Substitutions in a nanobody against a MerR family regulator

An arginine on one of the target's helices lay at the heart of the site, where all three complementarity-determining regions (CDRs) of the starting nanobody met it. The target was a probable transcriptional regulator of the MerR family from Alphaproteobacteria, and the binder was a 123-residue VHH domain. All structures and outcomes described here were predicted by models, and none was checked by experiment.

Target sequence: MDDDGEGKLLAISEMSDLFGVTLRTLRFYEEKGLINPVRKGARRFYTSRDVGRMRVILQAKKIGLTLVEIRRVIKLVEGGAPRRDQLLELKSICATQQDLLREQHALLQEQVAEVDSVVDSLEKLIAAS

Starting binder sequence: EVQLLESGGGEVQPGGSLRLSCAASGFTLSDYLMSWYRQAPGKQREWVSSIYEGGGALYAESVKGRFTISRDNAKNTLYLQMSSLRAEDTAVYYCATPPYKTLFVPGPEPDYWGQGTLVTVKP

Predicted starting complex, target first:
């Protein structure tokens, strides 16, 4: 007799509702091997591991990690390495992303300053017309 | 730092309703997976419900359809609306959370627990 609180399986609609994602999104991550539903006939059912993985995927996507990086994070999290080693590697991955995002932010600030200068010049030309 | 304070427990007749509250401080409640657990005297603590960062919720089968987890982000407060209460729902109810935002790390067992609030359903 199954305990619904342990080994609980979610239908695809329940998984979609839980994370606010489309059915197409769930099938995409299945296609990429990131989540692995159990099939019962024509229906897909998601395990607690899949729930945990989906949580990881969405968090990593939010900070801009690529699918390759997301796969690396999942492998790291599910691996048997000591917790300190897991945390150090996760910090390394996130620090690299942090540096990349800070660089992109600085470049964007430069573009804003340039366009501000252009708009100012155009305002002066309009006023003189 | 992190503090969780449950309230709203009390005595109720079978079929009755109660709303439990869990006031959180020291962190932003919506950034974390938040859970309700319960423990009857002499029994193991059991999971009741969780609300995920995005607002999705899961329920133990024994309470599904009768209990609703929710939160009010403006008040930094977690709720458990209980209805159609039964004698087997009698327990001390706890809210719980991991100690830190657990980005990417598989959710650790909750390390922060409230003091609990007693719910008694009269026979």
């Amino acid at each position: 007799m199954d305990d619904d609180g342990e080994g609980k399986l979610l239908a695809i609609s329940e998984m979609s509702d839980l994370f606010g994602v489309t059915l197409r999104t769930l099938r995409f991550y299945e296609e990429k091997g990131l989540i692995n539903p159990v099939r019962k006939g024509a229906r897909r059912f998601y395990t607690s591991r899949d729930v945990g993985r989906m949580r990881v995927i969405l968090q990593a996507k939010k900070i801009g990690l690529t699918l390759v990086e997301i796969r690396r994070v999942i492998k790291l999290v599910e691996g048997g390495a000591p917790r300190r080693d897991q945390l150090l590697e996760l910090k390394s991955i996130c620090a690299t992303q942090q540096d990349l995002l800070r660089e992109q932010h600085a470049l964007l600030q430069e573009q804003v300053a340039e366009v501000d200068s252009v708009v100012d010049s155009l305002e002066k030309l309009i006023a003189a017309s | 730092e992190v503090q969780l304070l449950e309230s709203g427990g009390g005595e109720v007749q079978p079929g009755g309703s109660l709303r439990l509250s869990c006031a959180a401080s020291g962190f932003t409640l919506s950034d974390y997976l938040m859970s309700w657990y319960r423990q009857a005297p002499g029994k193991q603590r059991e999971w009741v419900s969780s609300i995920y960062e995005g607002g999705g919720a899961l329920y133990a089968e024994s309470v599904k359809g009768r209990f609703t987890i929710s939160r009010d982000n403006a008040k930094n407060t977690l709720y458990l609306q209980m209805s159609s209460l039964r004698a087997e729902d009698t327990a001390v109810y706890y809210c719980a959370t991991p100690p830190y935002k657990t980005l990417f790390v598989p959710g650790p067992e909750p390390d922060y627990w409230g003091q609990g609030t007693l719910v008694t359903v009269k026979p």

Residues were numbered sequentially along each chain, without an antibody numbering scheme. Each variant was made from, and compared with, the working design, meaning the best design up to that point.

1. Binder leucine 58, in CDR2, was changed to isoleucine. The leucine had packed against target Leu10 and Leu18. Relative to the working design, the substitution gave a poorer predicted binder. The variant could not be placed on the target with confidence, so its contacts were unknown. Moving the side-chain branch closer to the backbone may have spoiled the fit against the two leucines.

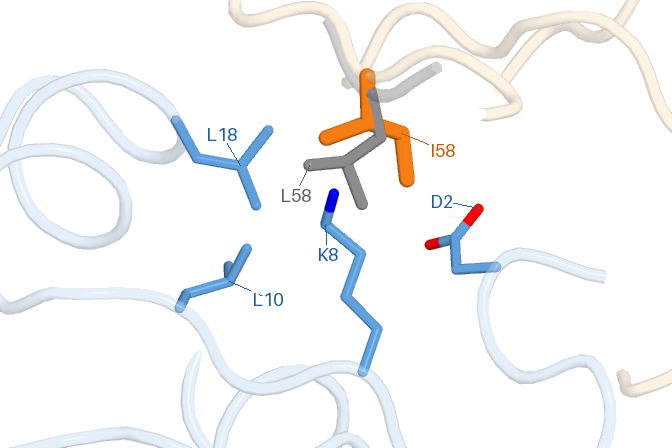
Binder leucine 58 (gray) to isoleucine (orange), with target Asp2, Lys8, Leu10 and Leu18 in blue. The close-ups each come from a single predicted structure, whose polar contacts are dashed; some don't hold up in repeat predictions, and the text doesn't count them.

2. Binder glycine 56, a CDR2 residue that only grazed target Leu18, was changed to phenylalanine. In terms of predicted binding, the variant was inferior to the working design. No reliable complex emerged, possibly because there was no room for an aromatic ring.

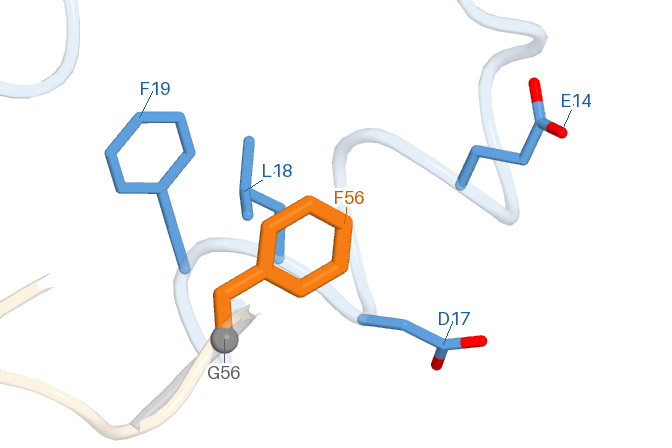
Glycine 56 to phenylalanine, overlaid on the earlier pose, with target Glu14, Asp17, Leu18 and Phe19.

3. The same glycine 56, at the edge of target Leu18, was changed to threonine. This variant's modelled binding underperformed that of the working design, and its placement was uncertain. Threonine is much smaller and more polar than phenylalanine, which suggested that the trouble went beyond the bulk of a ring.

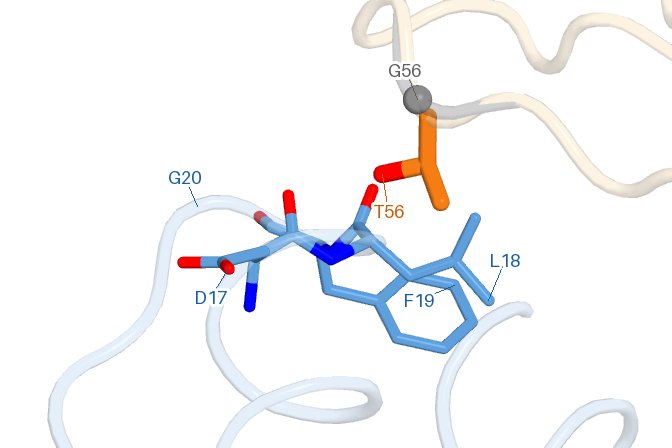
Glycine 56 to threonine, overlaid on the earlier pose, with target Asp17, Leu18, Phe19 and Gly20.

4. Binder glycine 56, still just brushing target Leu18, was changed to leucine. The computed binding verdict was unfavorable, again without a dependable pose. Aromatic, polar and aliphatic replacements had all lost to glycine, so the loop probably needed either its small size or its unusual backbone freedom.

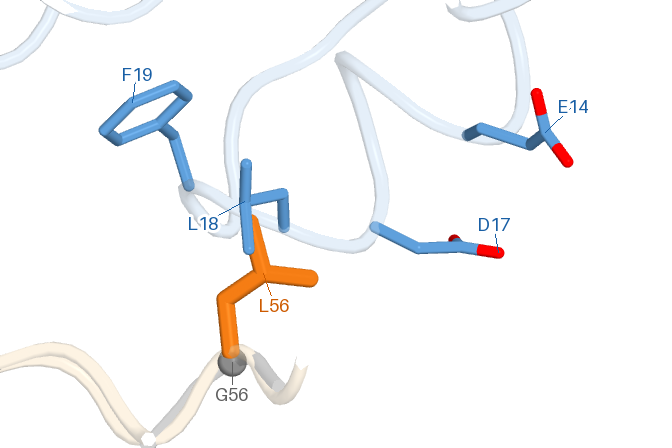
Glycine 56 to leucine, overlaid on the earlier pose, with target Glu14, Asp17, Leu18 and Phe19.

5. Binder phenylalanine 104, in CDR3, was changed to leucine. The ring had sat among target Val56, Gln59, Ala60, Val73, Leu90 and Cys94, and the backbone had hydrogen-bonded to Gln59. Predicted binding persisted essentially unchanged, and phenylalanine was kept. In a shifted pose, the leucine lay against target Val77, Leu87 and Leu90. Binder Gly56 gained a backbone-to-backbone hydrogen bond with target Asp17 and binder Leu103 reached target Leu90, while binder Leu58 left target Leu10. The new contacts apparently made up for those lost.

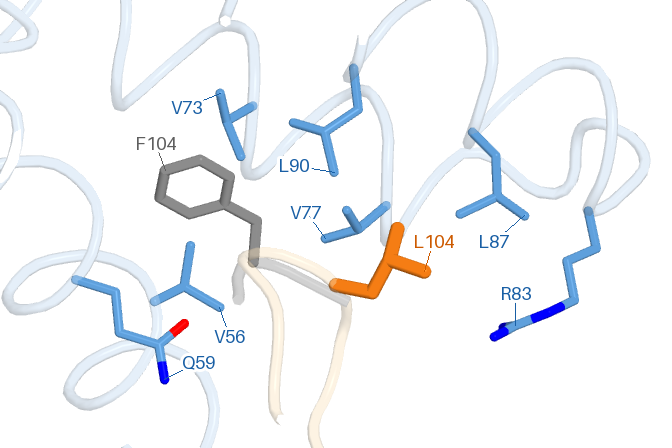
Phenylalanine 104 to leucine, with target Val56, Gln59, Val73, Val77, Arg83, Leu87 and Leu90.

6. Binder phenylalanine 104, in its largely nonpolar pocket around target Val56 and Val73, was changed to asparagine. This made the nanobody a poorer predicted binder than the working design, with no trustworthy pose. Since leucine had been tolerated, the likely problem was placing a short, polar amide against a hydrophobic surface.

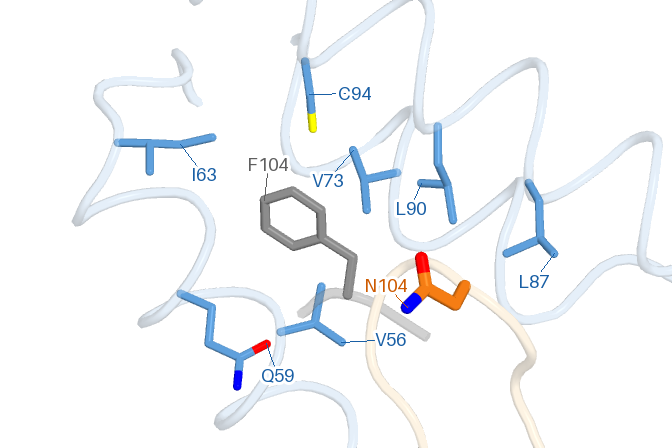
Phenylalanine 104 to asparagine, overlaid on the earlier pose, with target Val56, Gln59, Ile63, Val73, Leu87, Leu90 and Cys94.

7. Binder leucine 33, in CDR1, was changed to glutamate. The leucine had rested on target Arg55, the central arginine. In expected binding, the variant was inferior to the working design, and its position on the target was unresolved. Although glutamate can pair with arginine, Arg55 already had a salt bridge to binder Glu53. A second acid may have crowded that pair while giving up nonpolar packing.

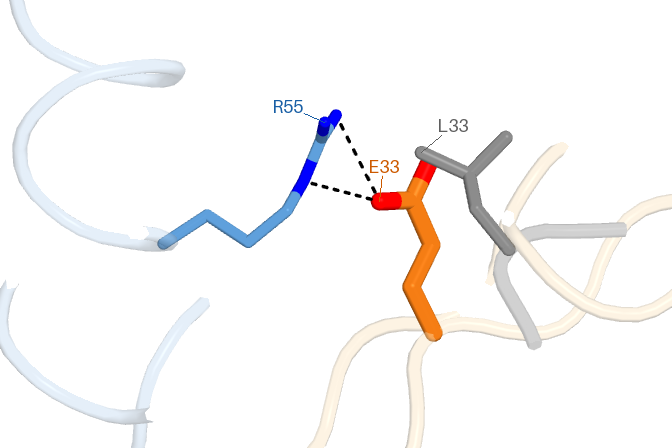
Leucine 33 to glutamate, with target Arg55.

8. Binder glycine 107, a CDR3 residue in marginal contact with target Arg55, was changed to aspartate. The variant's predicted binding far outperformed that of the working design, which it replaced. Binder Pro108 now packed on Arg55, but the aspartate itself lay near target Asp2, a like charge. These contacts did not readily explain so large a gain. Replacing a flexible glycine may have steadied the loop.

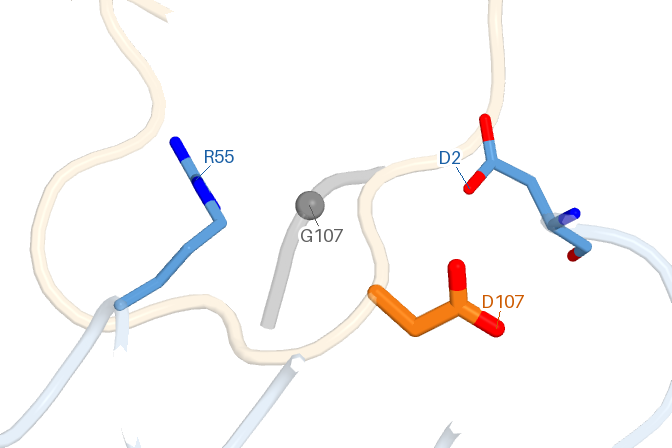
Glycine 107 to aspartate, with target Asp2 and Arg55.

9. Two binder substitutions came together: glycine 54 to glutamine in CDR2 and leucine 103 to alanine in CDR3. In the working design, Gly54 had no consistent target contact, and the backbone of Leu103 hydrogen-bonded to target Arg83. The computed binding verdict was favorable, and both were carried forward. The pose shifted, with Gln54 lying against target Phe19 and Leu58, and Ala103 against target Arg55 and Val56. Target Gln59 gained hydrogen bonds with binder Thr102 and the backbones of Lys101 and Ala103. Binder Phe104 gained packing on Val56 but lost its bond to Gln59 and its contact with target Leu90, and binder Val105 lost a backbone bond to Arg55. Added CDR2 packing, a closer CDR3 fit or both could have helped, so neither substitution could be credited alone.

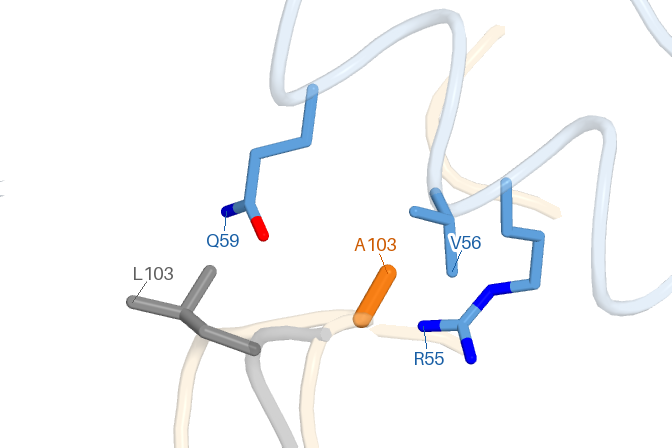
Leucine 103 to alanine, with target Arg55, Val56 and Gln59.

10. Binder glutamine 54, which lay against target Phe19 and Leu58, was changed to methionine. Relative to the working design, predicted binding deteriorated. The methionine only skimmed Phe19 and did not reach target Leu58. Greater hydrophobicity seemingly could not replace the glutamine's fit.

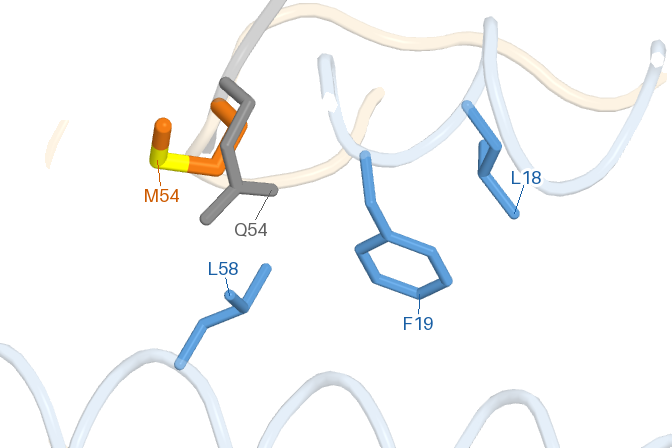
Glutamine 54 to methionine, with target Leu18, Phe19 and Leu58.

11. Binder tyrosine 59 to valine, in CDR2, was combined with phenylalanine 104 to tyrosine. The backbone of Tyr59 had hydrogen-bonded to target Lys8, and Phe104 had touched target Val56, Gln59, Ala60, Ile63, Val73 and Cys94. The pair gave a poorer predicted binder than the working design. Val59 made no lasting contact. In a shifted pose, Tyr104 traded Ile63 and Cys94 for target Leu90 and hydrogen-bonded with Gln59. Binder Glu53, Val105 and Pro106 gained contacts with target Gln59, Arg55 and Gly52, respectively, but binder Thr102 lost its bond to Gln59 and Ala103 lost its packing. The added hydroxyl may have unseated the ring, although the valine could equally have been responsible.

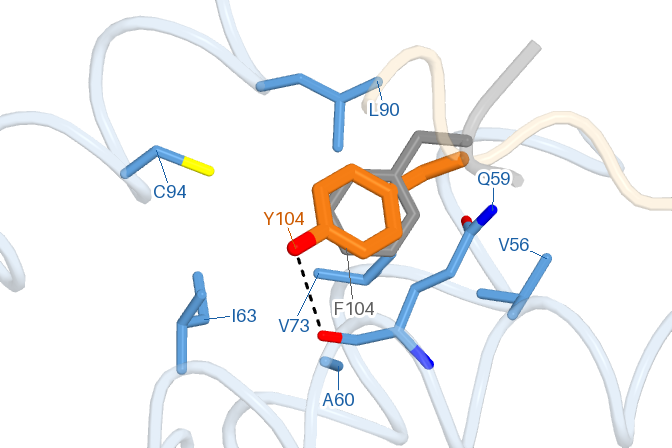
Phenylalanine 104 to tyrosine, with target Val56, Gln59, Ala60, Ile63, Val73, Leu90 and Cys94.

12. Binder proline 106, in CDR3, was changed to leucine. The proline had lightly touched target Val77, Arg83 and Gln86. In modelled binding, the variant was on par with the working design and was not adopted. The leucine packed on Val77. Binder Ala103 exchanged packing on target Val56 for Gln59, and binder Lys101 lost its backbone bond to Gln59. Gains and losses presumably cancelled.

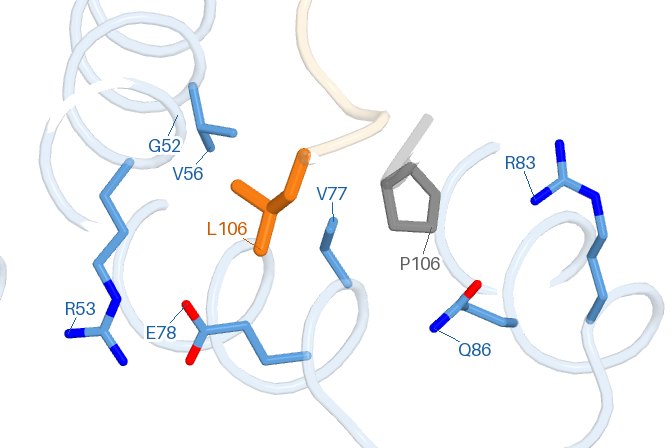
Proline 106 to leucine, with target Gly52, Arg53, Val56, Val77, Glu78, Arg83 and Gln86.

13. Binder tyrosine 52, in CDR2, was changed to tryptophan. The tyrosine had nestled among target Leu18, Phe19, Val51 and Arg55. The variant's predicted binding underperformed that of the working design by a wide margin, and no convincing complex was obtained. A recess that fitted a single ring was probably too tight for the larger indole.

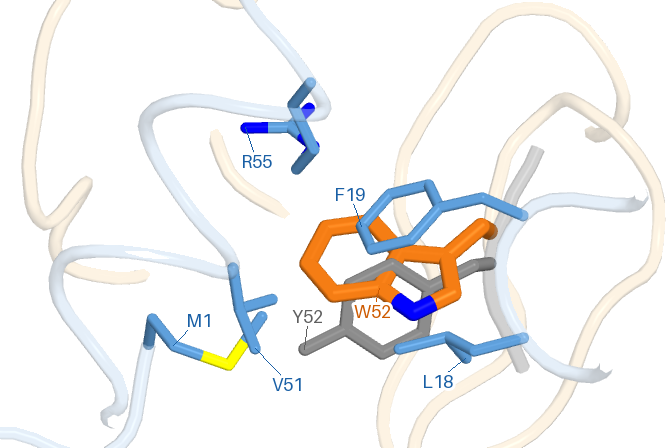
Tyrosine 52 to tryptophan, with target Met1, Leu18, Phe19, Val51 and Arg55.

14. Binder threonine 102, in CDR3 and hydrogen-bonded to target Gln59, was changed to aspartate. The computed binding verdict was neutral, and threonine stayed. The pose shifted, leaving the aspartate in only glancing contact with target Gln59 and Lys62. Binder Lys101 lost its backbone bond to Gln59, and Ala103 came off target Arg55 and Val56. In return, the backbones of binder Phe104 and Val105 bonded to Gln59 and Arg55, respectively, and Pro106 met target Gly52. The loop appeared to have another, comparable way to sit.

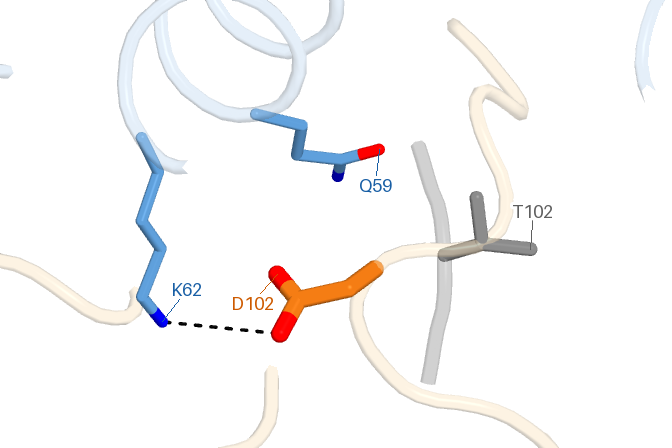
Threonine 102 to aspartate, with target Gln59 and Lys62.

15. Binder proline 110, a CDR3 residue with no stable target contact, was changed to isoleucine. Predicted binding remained about the same, and the working design was retained. The isoleucine just reached target Met1, and binder Phe104 added a contact with target Leu65. The substitution was perhaps too peripheral to matter.

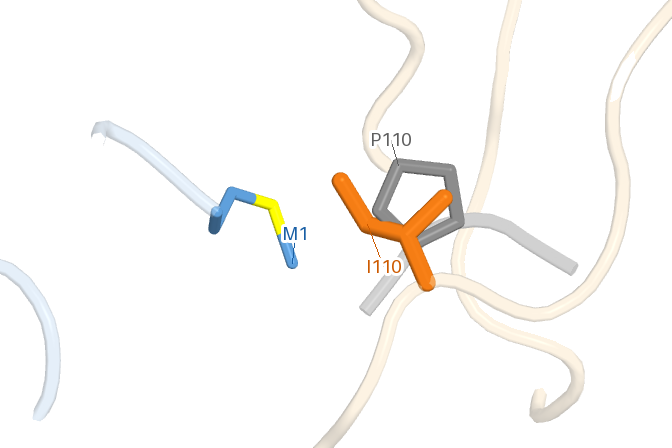
Proline 110 to isoleucine, with target Met1.

16. Binder aspartate 111, also in CDR3 and without a regular target partner, was changed to leucine. The substitution made the nanobody a better predicted binder, and this variant became the working design. The leucine only brushed target Met1. Binder Phe104 gained target Leu65, and binder Lys101 lost its backbone bond to target Gln59. Both changes had also appeared in neutral variants, so the contacts did not explain the gain. Removing a charge may have altered the loop's preferred shape.

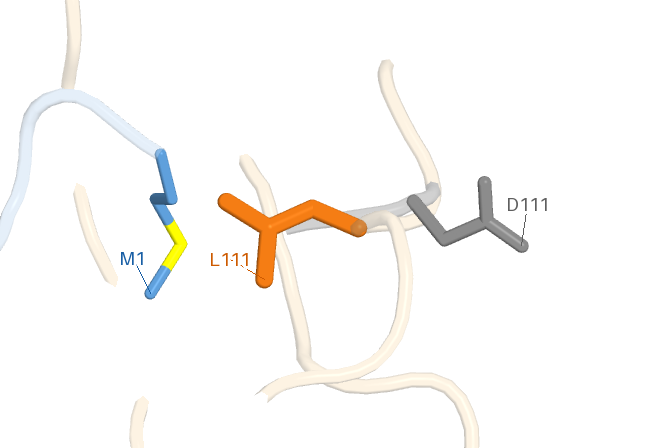
Aspartate 111 to leucine, with target Met1.

Variant 16 was the best design overall and was predicted to bind far better than the start. It carried glycine 54 to glutamine, leucine 103 to alanine, glycine 107 to aspartate and aspartate 111 to leucine, and its interface was modelled with confidence.

Final binder sequence: EVQLLESGGGEVQPGGSLRLSCAASGFTLSDYLMSWYRQAPGKQREWVSSIYEQGGALYAESVKGRFTISRDNAKNTLYLQMSSLRAEDTAVYYCATPPYKTAFVPDPEPLYWGQGTLVTVKP

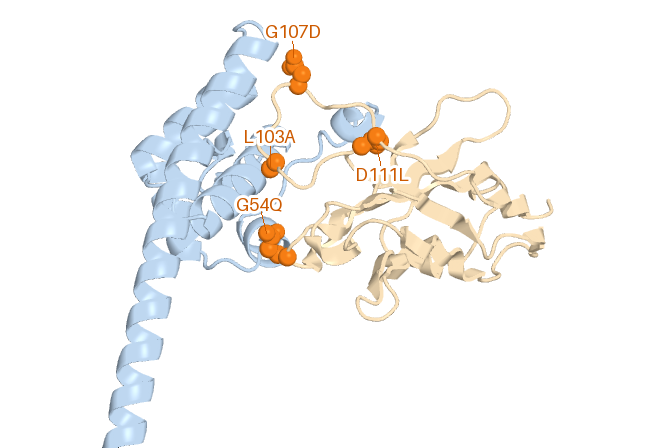
The whole final complex, with the target in pale blue, the binder in pale orange and the side chains that differ from the start as orange spheres.

The predictions favored a binder that surrounded target Arg55 and covered the nonpolar surfaces beside it. Binder Leu33, Tyr52 and Ala103 packed on the arginine, while Glu53 paired with its charge. In CDR2, the preferred residues were tyrosine at 52 against target Leu18, Phe19 and Val51, glutamine at 54 against target Phe19 and Leu58, glycine at 56, and leucine at 58 against target Leu10 and Leu18.

In CDR3, they favored a hydrophobic side chain at 104, where phenylalanine filled the pocket around target Val56, Ile63, Val73 and Cys94, and leucine did about as well in an earlier design. Binder Thr102 and the Ala103 backbone held target Gln59, while the Pro106 backbone and Glu109 engaged target Arg83. Aspartate at 107 and leucine at 111 were preferred for reasons their contacts left unclear, and positions 102, 106 and 110 each tolerated the one alternative tried.

The predictions argued against tryptophan at binder position 52 above all, and also against glutamate at 33, methionine at 54, a side chain at 56, isoleucine at 58, asparagine at 104, and valine at 59 combined with tyrosine at 104.